Antibody Fv edits against the Grb7 Ras-associating domain

The target was the Ras-associating domain of human growth factor receptor-bound protein 7 (Grb7).

Target sequence: RPHVVKVYSEDGACRSVEVAAGATARHVCEMLVQRAHALSDETWGLVECHPHLALERGLEDHESVVEVQAAWPVGGDSRFVFRKNFA

Starting Fv, numbered sequentially along each chain: VH: QVQLQESGPGLVKPSQTLSLTCSFSGFSLNPNSVVIGWIRQPSGKGLEWLAYIFWSDEKEYNPSLKSRLTISKDTSKNQVSLKITSVTAADTAVYFCARLQLGGLEYWGQGTLVTVSS VL: DIQMTQSTSSLSASVGDRVTITCRASQRIGRYLAWYQQKPGKAVKLLIYYTDILYSGVPSRFSGSGSGTDYTLTISSLQQEDFATYFCQQLYGTPTTFGQGTKLEIK

Folding the sequences together gives this model.
Amino acid sequence: RPHVVKVYSEDGACRSVEVAAGATARHVCEMLVQRAHALSDETWGLVECHPHLALERGLEDHESVVEVQAAWPVGGDSRFVFRKNFA
Amino acid sequence: QVQLQESGPGLVKPSQTLSLTCSFSGFSLNPNSVVIGWIRQPSGKGLEWLAYIFWSDEKEYNPSLKSRLTISKDTSKNQVSLKITSVTAADTAVYFCARLQLGGLEYWGQGTLVTVSS
Amino acid sequence: DIQMTQSTSSLSASVGDRVTITCRASQRIGRYLAWYQQKPGKAVKLLIYYTDILYSGVPSRFSGSGSGTDYTLTISSLQQEDFATYFCQQLYGTPTTFGQGTKLEIK
């Protein structure tokens, strides 16, 4: 059964993405770039944000988005944020 | 530079309300995910978390103490306050405030001793 | 509540030794674990957050590891200034809780 993962942009807009259980952060970023018609030559990343812990962590390309979400702290408002990376 | 400092009454009688203030500098309680917490340590014992207050004014309390705790902030004064009602000798401890950042308590105050004694 | 257990309350070691301090959670807590150093008369210091990320300014002889329920803090070559009590903290669930501490005594 496909999983639905919510991803927020910096402006607060939210998109839902249907993914397989093993979908990687790179795959999700590629899907979001395509849907947003964003420039493909820019580096985009997926960040897990935990405001209740004041913690943000960028996902590595190979990480399973579903597994990362499943390990989130209970009771918080954790979210994924789609963010442009600069060198 | 980030600094936090606790202030409190030193001595409180049983059944009274304990009021603590955390004054801080080097940052503000703006929407940049600032979280201030209160932690206490009875003499020779471990640390016990009491409460967090978030930049959004959301609050979290230790469930075992929730009925006696009130945390609040005053952003214009860069202060966070904690009140503990109906104190007993079990509330005797050093009280710390600390800033939560990066998934840990990054900066701590020096602590203030509060003794509950008749 | 998630209980954090530090099975060793006191540990003696010599300067230069490799020291490990363990912390066990009563349930899985993922990577939401921090380590602290407390010295008498001094402010508590954050050493490690997110299980294994070294906090800025902490000497590289400190490291963290673990997953699930079992976590360790390692000091690779013990120094005189490392005499202290070390606490773990889980930040996975509410209430956030601390281990009872491990006092490191240097011979």
């Amino acid at each position: 059964r496909p999983h639905v993962v919510k991803v927020y942009s910096e402006d607060g807009a939210c998109r839902s993405v249907e993914v397989a259980a093993g979908a990687t952060a790179r795959h999700v970023c590629e899907m979001l770039v395509q849907r947003a018609h964003a420039l493909s030559d820019e580096t985009w990343g997926l960040v897990e944000c935990h405001p209740h812990l004041a913690l943000e962590r960028g996902l590595e390309d190979h990480e399973s988005v579903v597994e990362v979400q499943a390990a989130w702290p209970v009771g918080g408002d954790s979210r994924f944020v789609f963010r442009k990376n600069f060198a | 530079q980030v600094q936090l400092q606790e202030s409190g009454p030193g001595l409180v009688k049983p059944s009274q309300t304990l009021s603590l203030t955390c004054s801080f500098s080097g940052f503000s309680l703006n929407p940049n995910s600032v979280v201030i917490g209160w932690i206490r340590q009875p003499s020779g014992k471990g640390l016990e978390w009491l409460a967090y207050i978030f930049w959004s004014d959301e609050k979290e309390y230790n469930p075992s103490l929730k009925s006696r705790l009130t945390i609040s902030k005053d952003t214009s004064k860069n202060q966070v306050s904690l009140k503990i009602t109906s104190v007993t000798a079990a509330d005797t401890a050093v009280y710390f405030c600390a800033r939560l950042q990066l998934g840990g308590l990054e900066y701590w105050g020096q602590g203030t001793l509060v003794t509950v004694s008749s | 509540d998630i209980q954090m257990t530090q099975s060793t309350s006191s540990l003696s070691a010599s300067v230069g030794d490799r020291v490990t301090i363990t912390c066990r959670a009563s349930q899985r807590i993922g990577r939401y674990l921090a380590w602290y150093q407390q010295k008498p008369g001094k402010a508590v210091k954050l050493l490690i957050y997110y299980t294994d990320i070294l906090y800025s300014g902490v000497p590289s002889r400190f490291s963290g590891s673990g997953s699930g329920t079992d976590y360790t803090l390692t000091i690779s070559s013990l120094q005189q200034e490392d005499f202290a009590t070390y606490f773990c903290q889980q930040l996975y669930g509410t209430p956030t809780t601390f281990g009872q501490g491990t006092k490191l005594e240097i011979k």

Every structure and binding outcome here is a prediction from a scored model of the interface, not a measurement.

The first design, heavy Phe54→Tyr in CDR-H2, was superior to the starting Fv by the score. The phenylalanine had rested against target His52. Tyrosine kept that contact and added a hydrogen bond to the histidine's backbone, so the gain probably came from placing a hydroxyl within reach of a polar partner. This design became the running best.

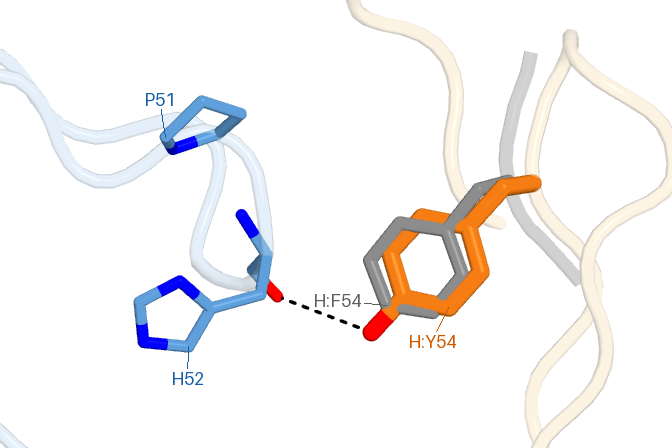
Heavy Phe54→Tyr beside target Pro51 and His52, with the old side chain gray, the new one orange and target residues blue. In every panel, a dashed line is a polar contact in that particular model; the text counts only contacts that most of the models share.

Combining heavy Gly103→Leu in CDR-H3 with light Tyr32→Val in CDR-L1 gave a design far inferior to the running best. The glycine had made a backbone hydrogen bond with target Leu53, while the tyrosine had hydrogen-bonded to target His50 and lain against His50, Leu53, Trp72 and Pro73. The edited Fv could not be placed reliably, and the effects of the edits could not be separated.

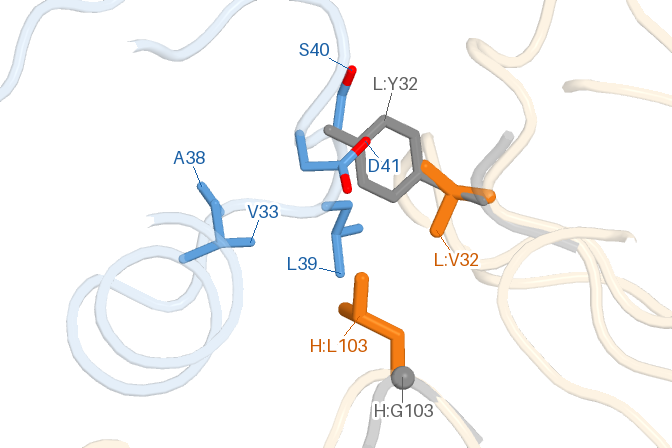
Light Tyr32→Val and heavy Gly103→Leu near target Val33, Leu39 and Asp41, with the old binder overlaid on the new pose.

Heavy Gly103→Ile, made alone, was far inferior by the score. The pose, with its backbone bond to target Leu53, again gave way to an uncertain one. Glycine fits spaces and adopts backbone angles that branched residues cannot, and either property might explain why both designs that replaced it fared badly.

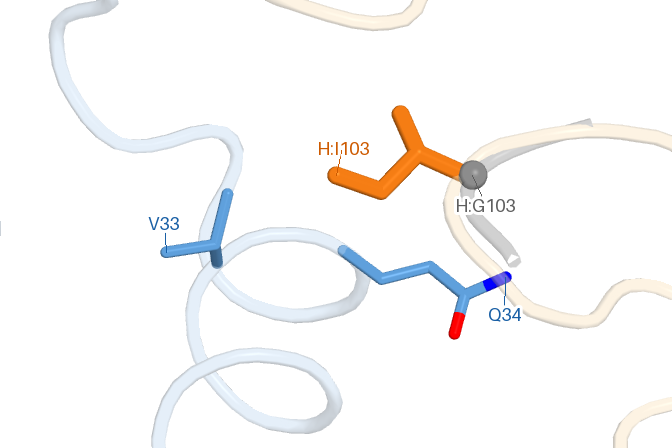
Heavy Gly103→Ile near target Val33 and Gln34, with the old binder overlaid on the new pose.

Heavy Gln101→Phe in CDR-H3 proved slightly inferior. Glutamine had only grazed target Leu53 and Ala54, whereas the ring settled against Ala54. Heavy Val34 also reached target Ala54, and heavy Tyr54 gained a hydrogen bond to target His52. These added contacts did not explain the small decline, and the glutamine stayed.

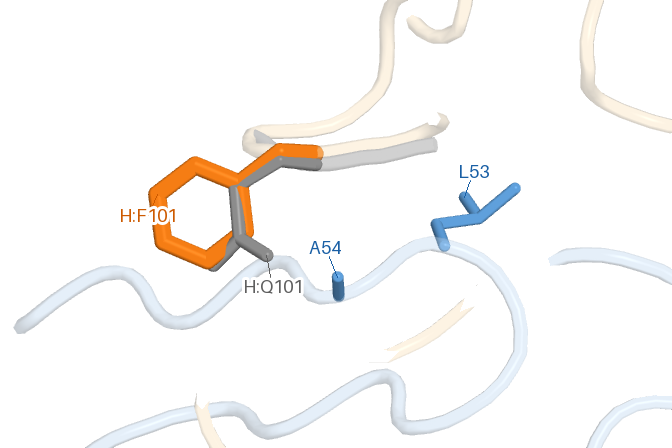
Heavy Gln101→Phe beside target Leu53 and Ala54.

With light Tyr32→Phe, the design was superior by the score and became the running best. The ring still met target His50, Leu53, Trp72 and Pro73, though its hydrogen bond to His50 was gone. Light Tyr49 gained contact with target Leu55 and light Tyr50 with target Glu48, while light Arg31 approached the similarly charged target Arg57. Light Tyr50 lost its hydrogen bond to that arginine, and light Tyr92 lost its backbone bond and packing with target Val74. A plain ring may have suited this largely nonpolar patch better, although so many shifts left the cause uncertain.

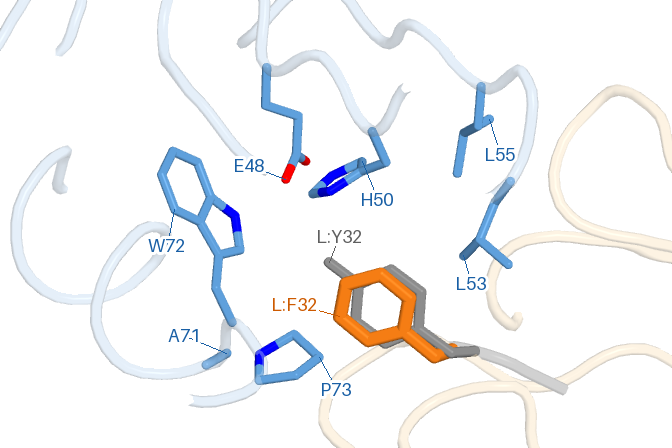
Light Tyr32→Phe among target His50, Leu53, Leu55, Trp72 and Pro73.

The CDR-L3 pair light Leu91→Trp and Tyr92→Leu came out far inferior. Tryptophan touched target Leu53 as the leucine had, but light residue 92, previously against target Trp72 and Pro73, retained only Pro73. Crowding at light 91, the loss of a broad ring at light 92, or both could have been responsible.

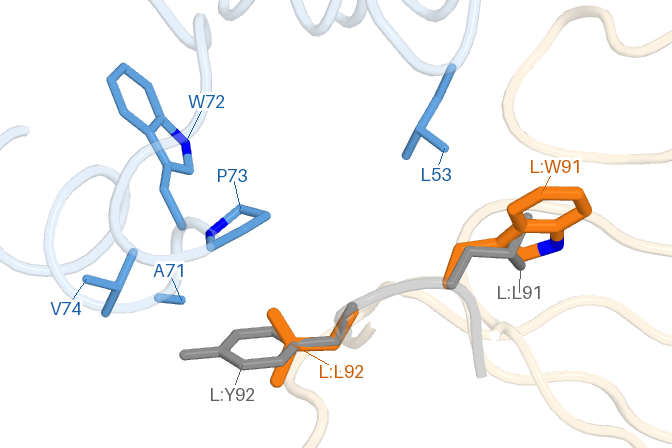
Light Leu91→Trp and Tyr92→Leu with target Leu53, Trp72, Pro73 and Val74.

Light Tyr50→Trp in CDR-L2, together with light Leu91→Trp, was also far inferior by the score. The tyrosine had hydrogen-bonded to target Glu48 and lain across Glu48, Leu55 and Arg57, and the leucine had met target Leu53. The model found no dependable placement afterward, perhaps because the larger indole rings did not fit.

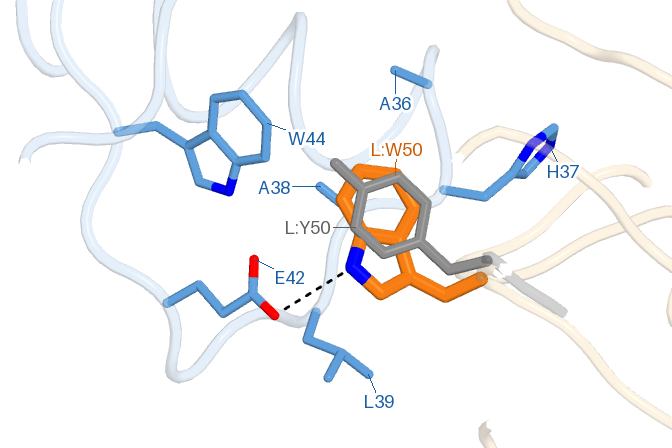
Light Tyr50→Trp near target His37, Glu42 and Trp44, with the old binder overlaid on the new pose.

The single edit light Phe32→Trp left the design far inferior to the running best. Phenylalanine had nestled among target His50, Leu53, Trp72 and Pro73, but with tryptophan the binding position became uncertain. Since tyrosine and phenylalanine had both fitted, the site appeared to have room for a six-membered ring but not a fused one.

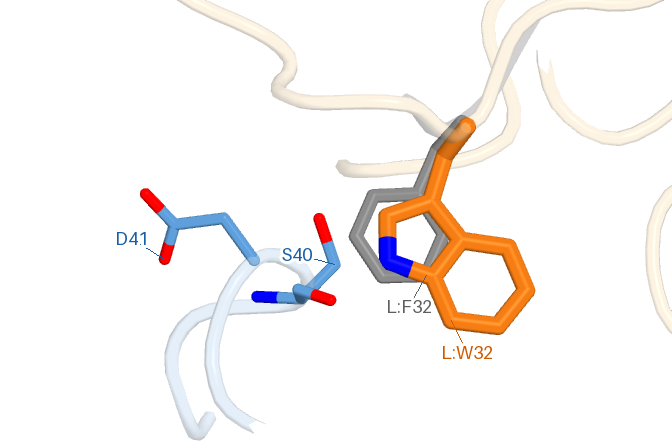
Light Phe32→Trp near target Ser40 and Asp41, with the old binder overlaid on the new pose.

Heavy Ser33→Asn and Val35→Ile, both in CDR-H1, produced a superior design and were carried forward. Asparagine, like serine, only brushed target Ala54. Valine had made no consistent target contact, whereas the longer isoleucine reached target Leu53, and heavy Leu102 gained a backbone hydrogen bond to that same residue. Fuller burial of target Leu53 was a plausible reason, but neither edit was tested alone.

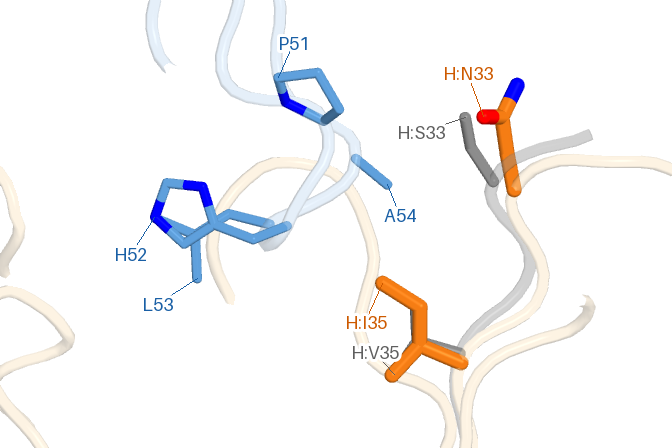
Heavy Ser33→Asn and Val35→Ile beside target Pro51, His52, Leu53 and Ala54.

Light Tyr92→Met was inferior to this new running best. Methionine preserved the contacts with target Trp72 and Pro73, but heavy Leu102 lost its backbone bond to target Leu53 and light Tyr50 its packing against target Glu48. New heavy-chain contacts with target Pro51 and Ala54 evidently did not compensate. A rigid ring may have supported the pose better than a flexible chain.

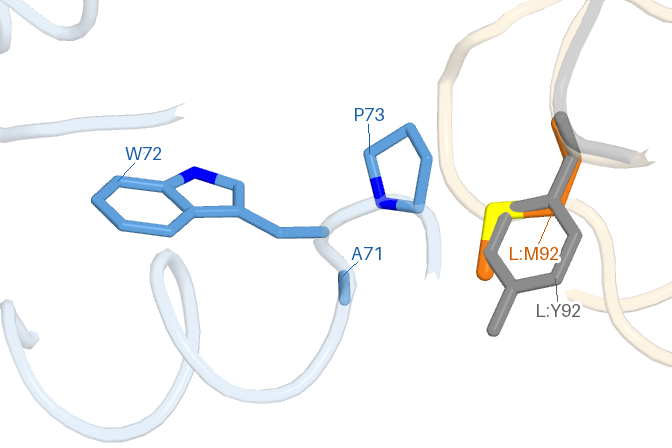
Light Tyr92→Met beside target Ala71, Trp72 and Pro73.

A design carrying light Tyr50→Asp and Leu91→Tyr was far inferior by the score. The original residues had covered target Glu48, Leu55, Arg57 and Leu53 between them, and no trustworthy pose replaced that arrangement. Aspartate would have removed a ring and brought negative charge near target Glu48, while tyrosine would have added bulk beside target Leu53. Either could have hurt.

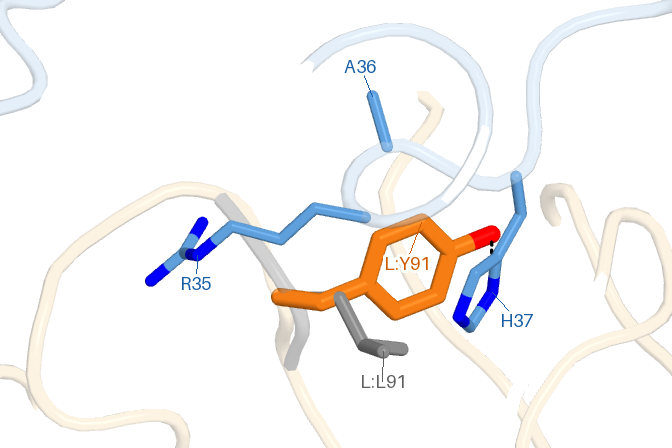
Light Leu91→Tyr near target Arg35, Ala36 and His37, with the old binder overlaid on the new pose.

Light Arg31→Asp in CDR-L1, paired with light Tyr50→Glu, was likewise far inferior. Light Arg31 had lain against target Arg57 despite their shared charge, so an acid might have been expected to help, yet the Fv had no reliable placement. Exchanging the tyrosine bonded to target Glu48 for another carboxylate may have outweighed any benefit, leaving the value of light Asp31 itself unknown.

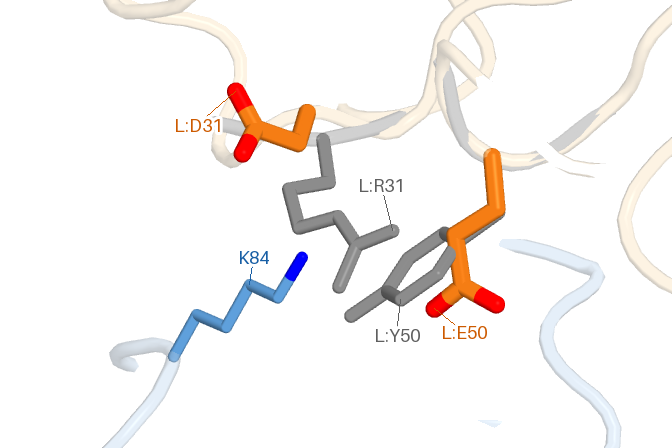
Light Arg31→Asp and Tyr50→Glu near target Lys84, with the old binder overlaid on the new pose.

Heavy Leu102→Val in CDR-H3 with light Leu91→Val was about level with the running best and was not adopted. Heavy Val102 kept the backbone bond to target Ala54 but not the one to Leu53, and heavy Gln101 gained a hydrogen bond to the backbone of target Ala54. Light Val91 still touched target Leu53. Smaller aliphatic residues thus seemed tolerable here, at least together.

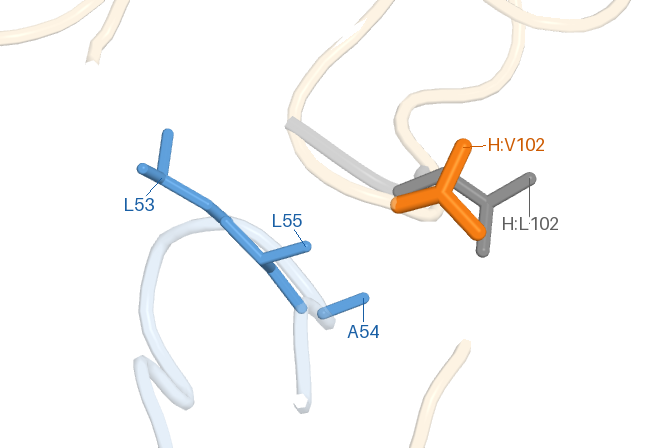
Heavy Leu102→Val beside target Leu53, Ala54 and Leu55.

Heavy Gly103→Trp plus light Tyr92→Phe yielded a far inferior design. The glycine's backbone bond to target Leu53 and the tyrosine's contacts with target Trp72 and Pro73 gave way to a pose too doubtful to interpret. The earlier isoleucine result made the glycine replacement the likelier cause, since the light edit removed only a hydroxyl.

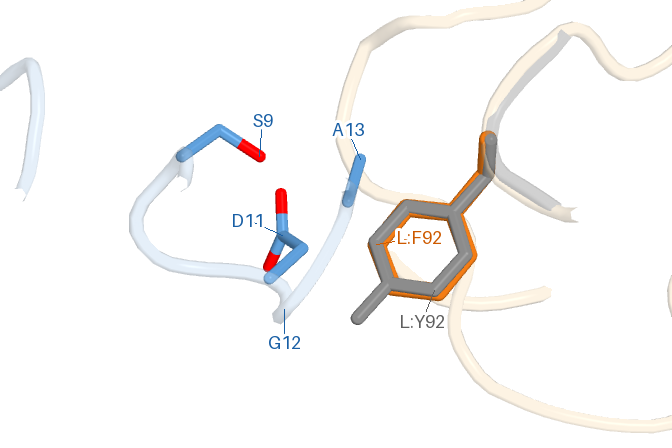
Light Tyr92→Phe near target Ser9, Asp11, Gly12 and Ala13, with the old binder overlaid on the new pose.

By the score, heavy Glu106→Phe in CDR-H3 was far inferior. Neither residue made steady contact with the target, so direct contacts offered no explanation. Elsewhere the heavy chain gained contacts with target His52 and Ala54, while light Phe32 lost target Trp72 and light Tyr49 lost target Leu55. The glutamate may have helped indirectly, by shaping the loop or the pairing of the chains.

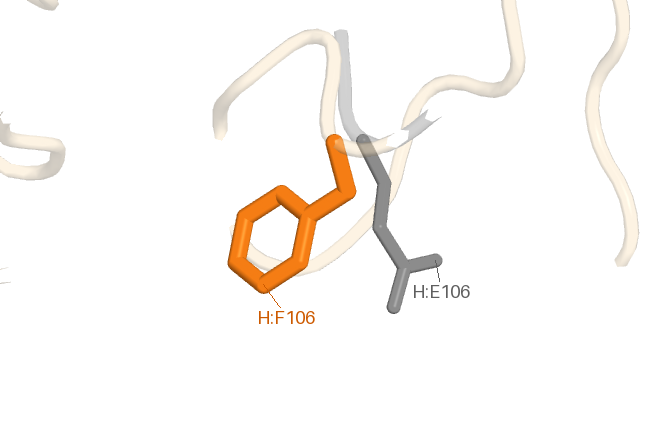
Heavy Glu106→Phe, with no target residue close enough to be drawn.

Heavy Gln101→Phe, tried again on the current running best, came out about even and was not kept. By now the glutamine already rested against target Ala54, and phenylalanine did the same, while light Tyr92 lost contact with target Trp72. The ring offered no predicted advantage in either background.

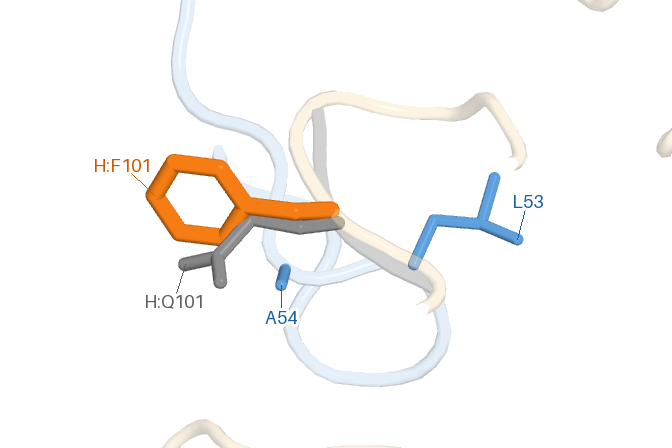
Heavy Gln101→Phe with target Leu53 and Ala54.

Joining heavy Gln101→Leu to light Leu91→Tyr made the design far inferior. Heavy residue 101 went from resting on target Ala54 to skimming Leu53 and Ala54, while light residue 91 stayed against target Leu53. Heavy Leu102 gained target Leu55, but light Phe32, Tyr49 and Tyr50 lost their packing with target Trp72, Leu55 and Glu48, respectively. An aromatic at light 91 may have displaced its neighbors, consistent with every design that carried one, although none isolated it.

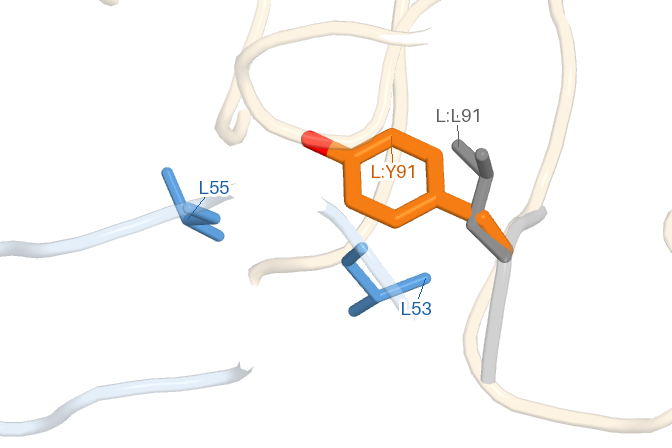
Light Leu91→Tyr beside target Leu53 and Leu55.

Light Tyr50→Ile was inferior by the score. Isoleucine maintained contact with target Leu55 and Arg57 but neither touched nor hydrogen-bonded to Glu48. Light Tyr49 also lost target Leu55 and heavy Leu102 its backbone bond to target Leu53, although heavy Ile35 and Trp55 gained contacts. A nonpolar side chain apparently did only part of the tyrosine's job.

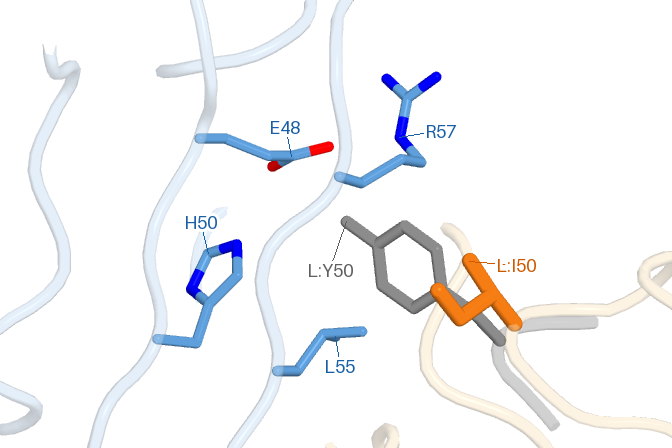
Light Tyr50→Ile among target Glu48, His50, Leu55 and Arg57.

The best design overall carried heavy Ser33→Asn, Val35→Ile and Phe54→Tyr with light Tyr32→Phe. It was far superior to the start by the score, and its interface was predicted with moderate confidence.

Final sequence: VH: QVQLQESGPGLVKPSQTLSLTCSFSGFSLNPNNVIIGWIRQPSGKGLEWLAYIYWSDEKEYNPSLKSRLTISKDTSKNQVSLKITSVTAADTAVYFCARLQLGGLEYWGQGTLVTVSS VL: DIQMTQSTSSLSASVGDRVTITCRASQRIGRFLAWYQQKPGKAVKLLIYYTDILYSGVPSRFSGSGSGTDYTLTISSLQQEDFATYFCQQLYGTPTTFGQGTKLEIK

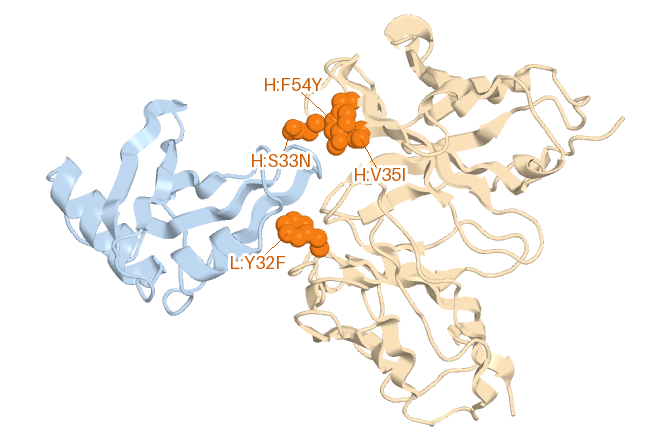
The whole final complex, with the target pale blue, the binder pale orange and side chains that differ from the start as orange spheres.

The predictions favored a binder that surrounded target Leu53 with nonpolar side chains, here heavy Ile35 and Leu100 and light Phe32 and Leu91, while heavy Leu102 and Gly103 bonded backbone to backbone with target Leu53 and Ala54. They preferred tyrosine where it found a polar partner, at heavy 54 by the backbone of target His52 and at light 50 by target Glu48. Against target Trp72 and Pro73, they favored phenylalanine at light 32 and tyrosine at light 92.

They disfavored bulky replacements for heavy Gly103, tryptophan at light 32, loss of the ring at light 50 or 92, and phenylalanine in place of heavy Glu106, even though it lay outside the contact surface. On the weaker evidence of paired edits, they also favored keeping acids away from light 50 and keeping light 91 aliphatic and modest in size.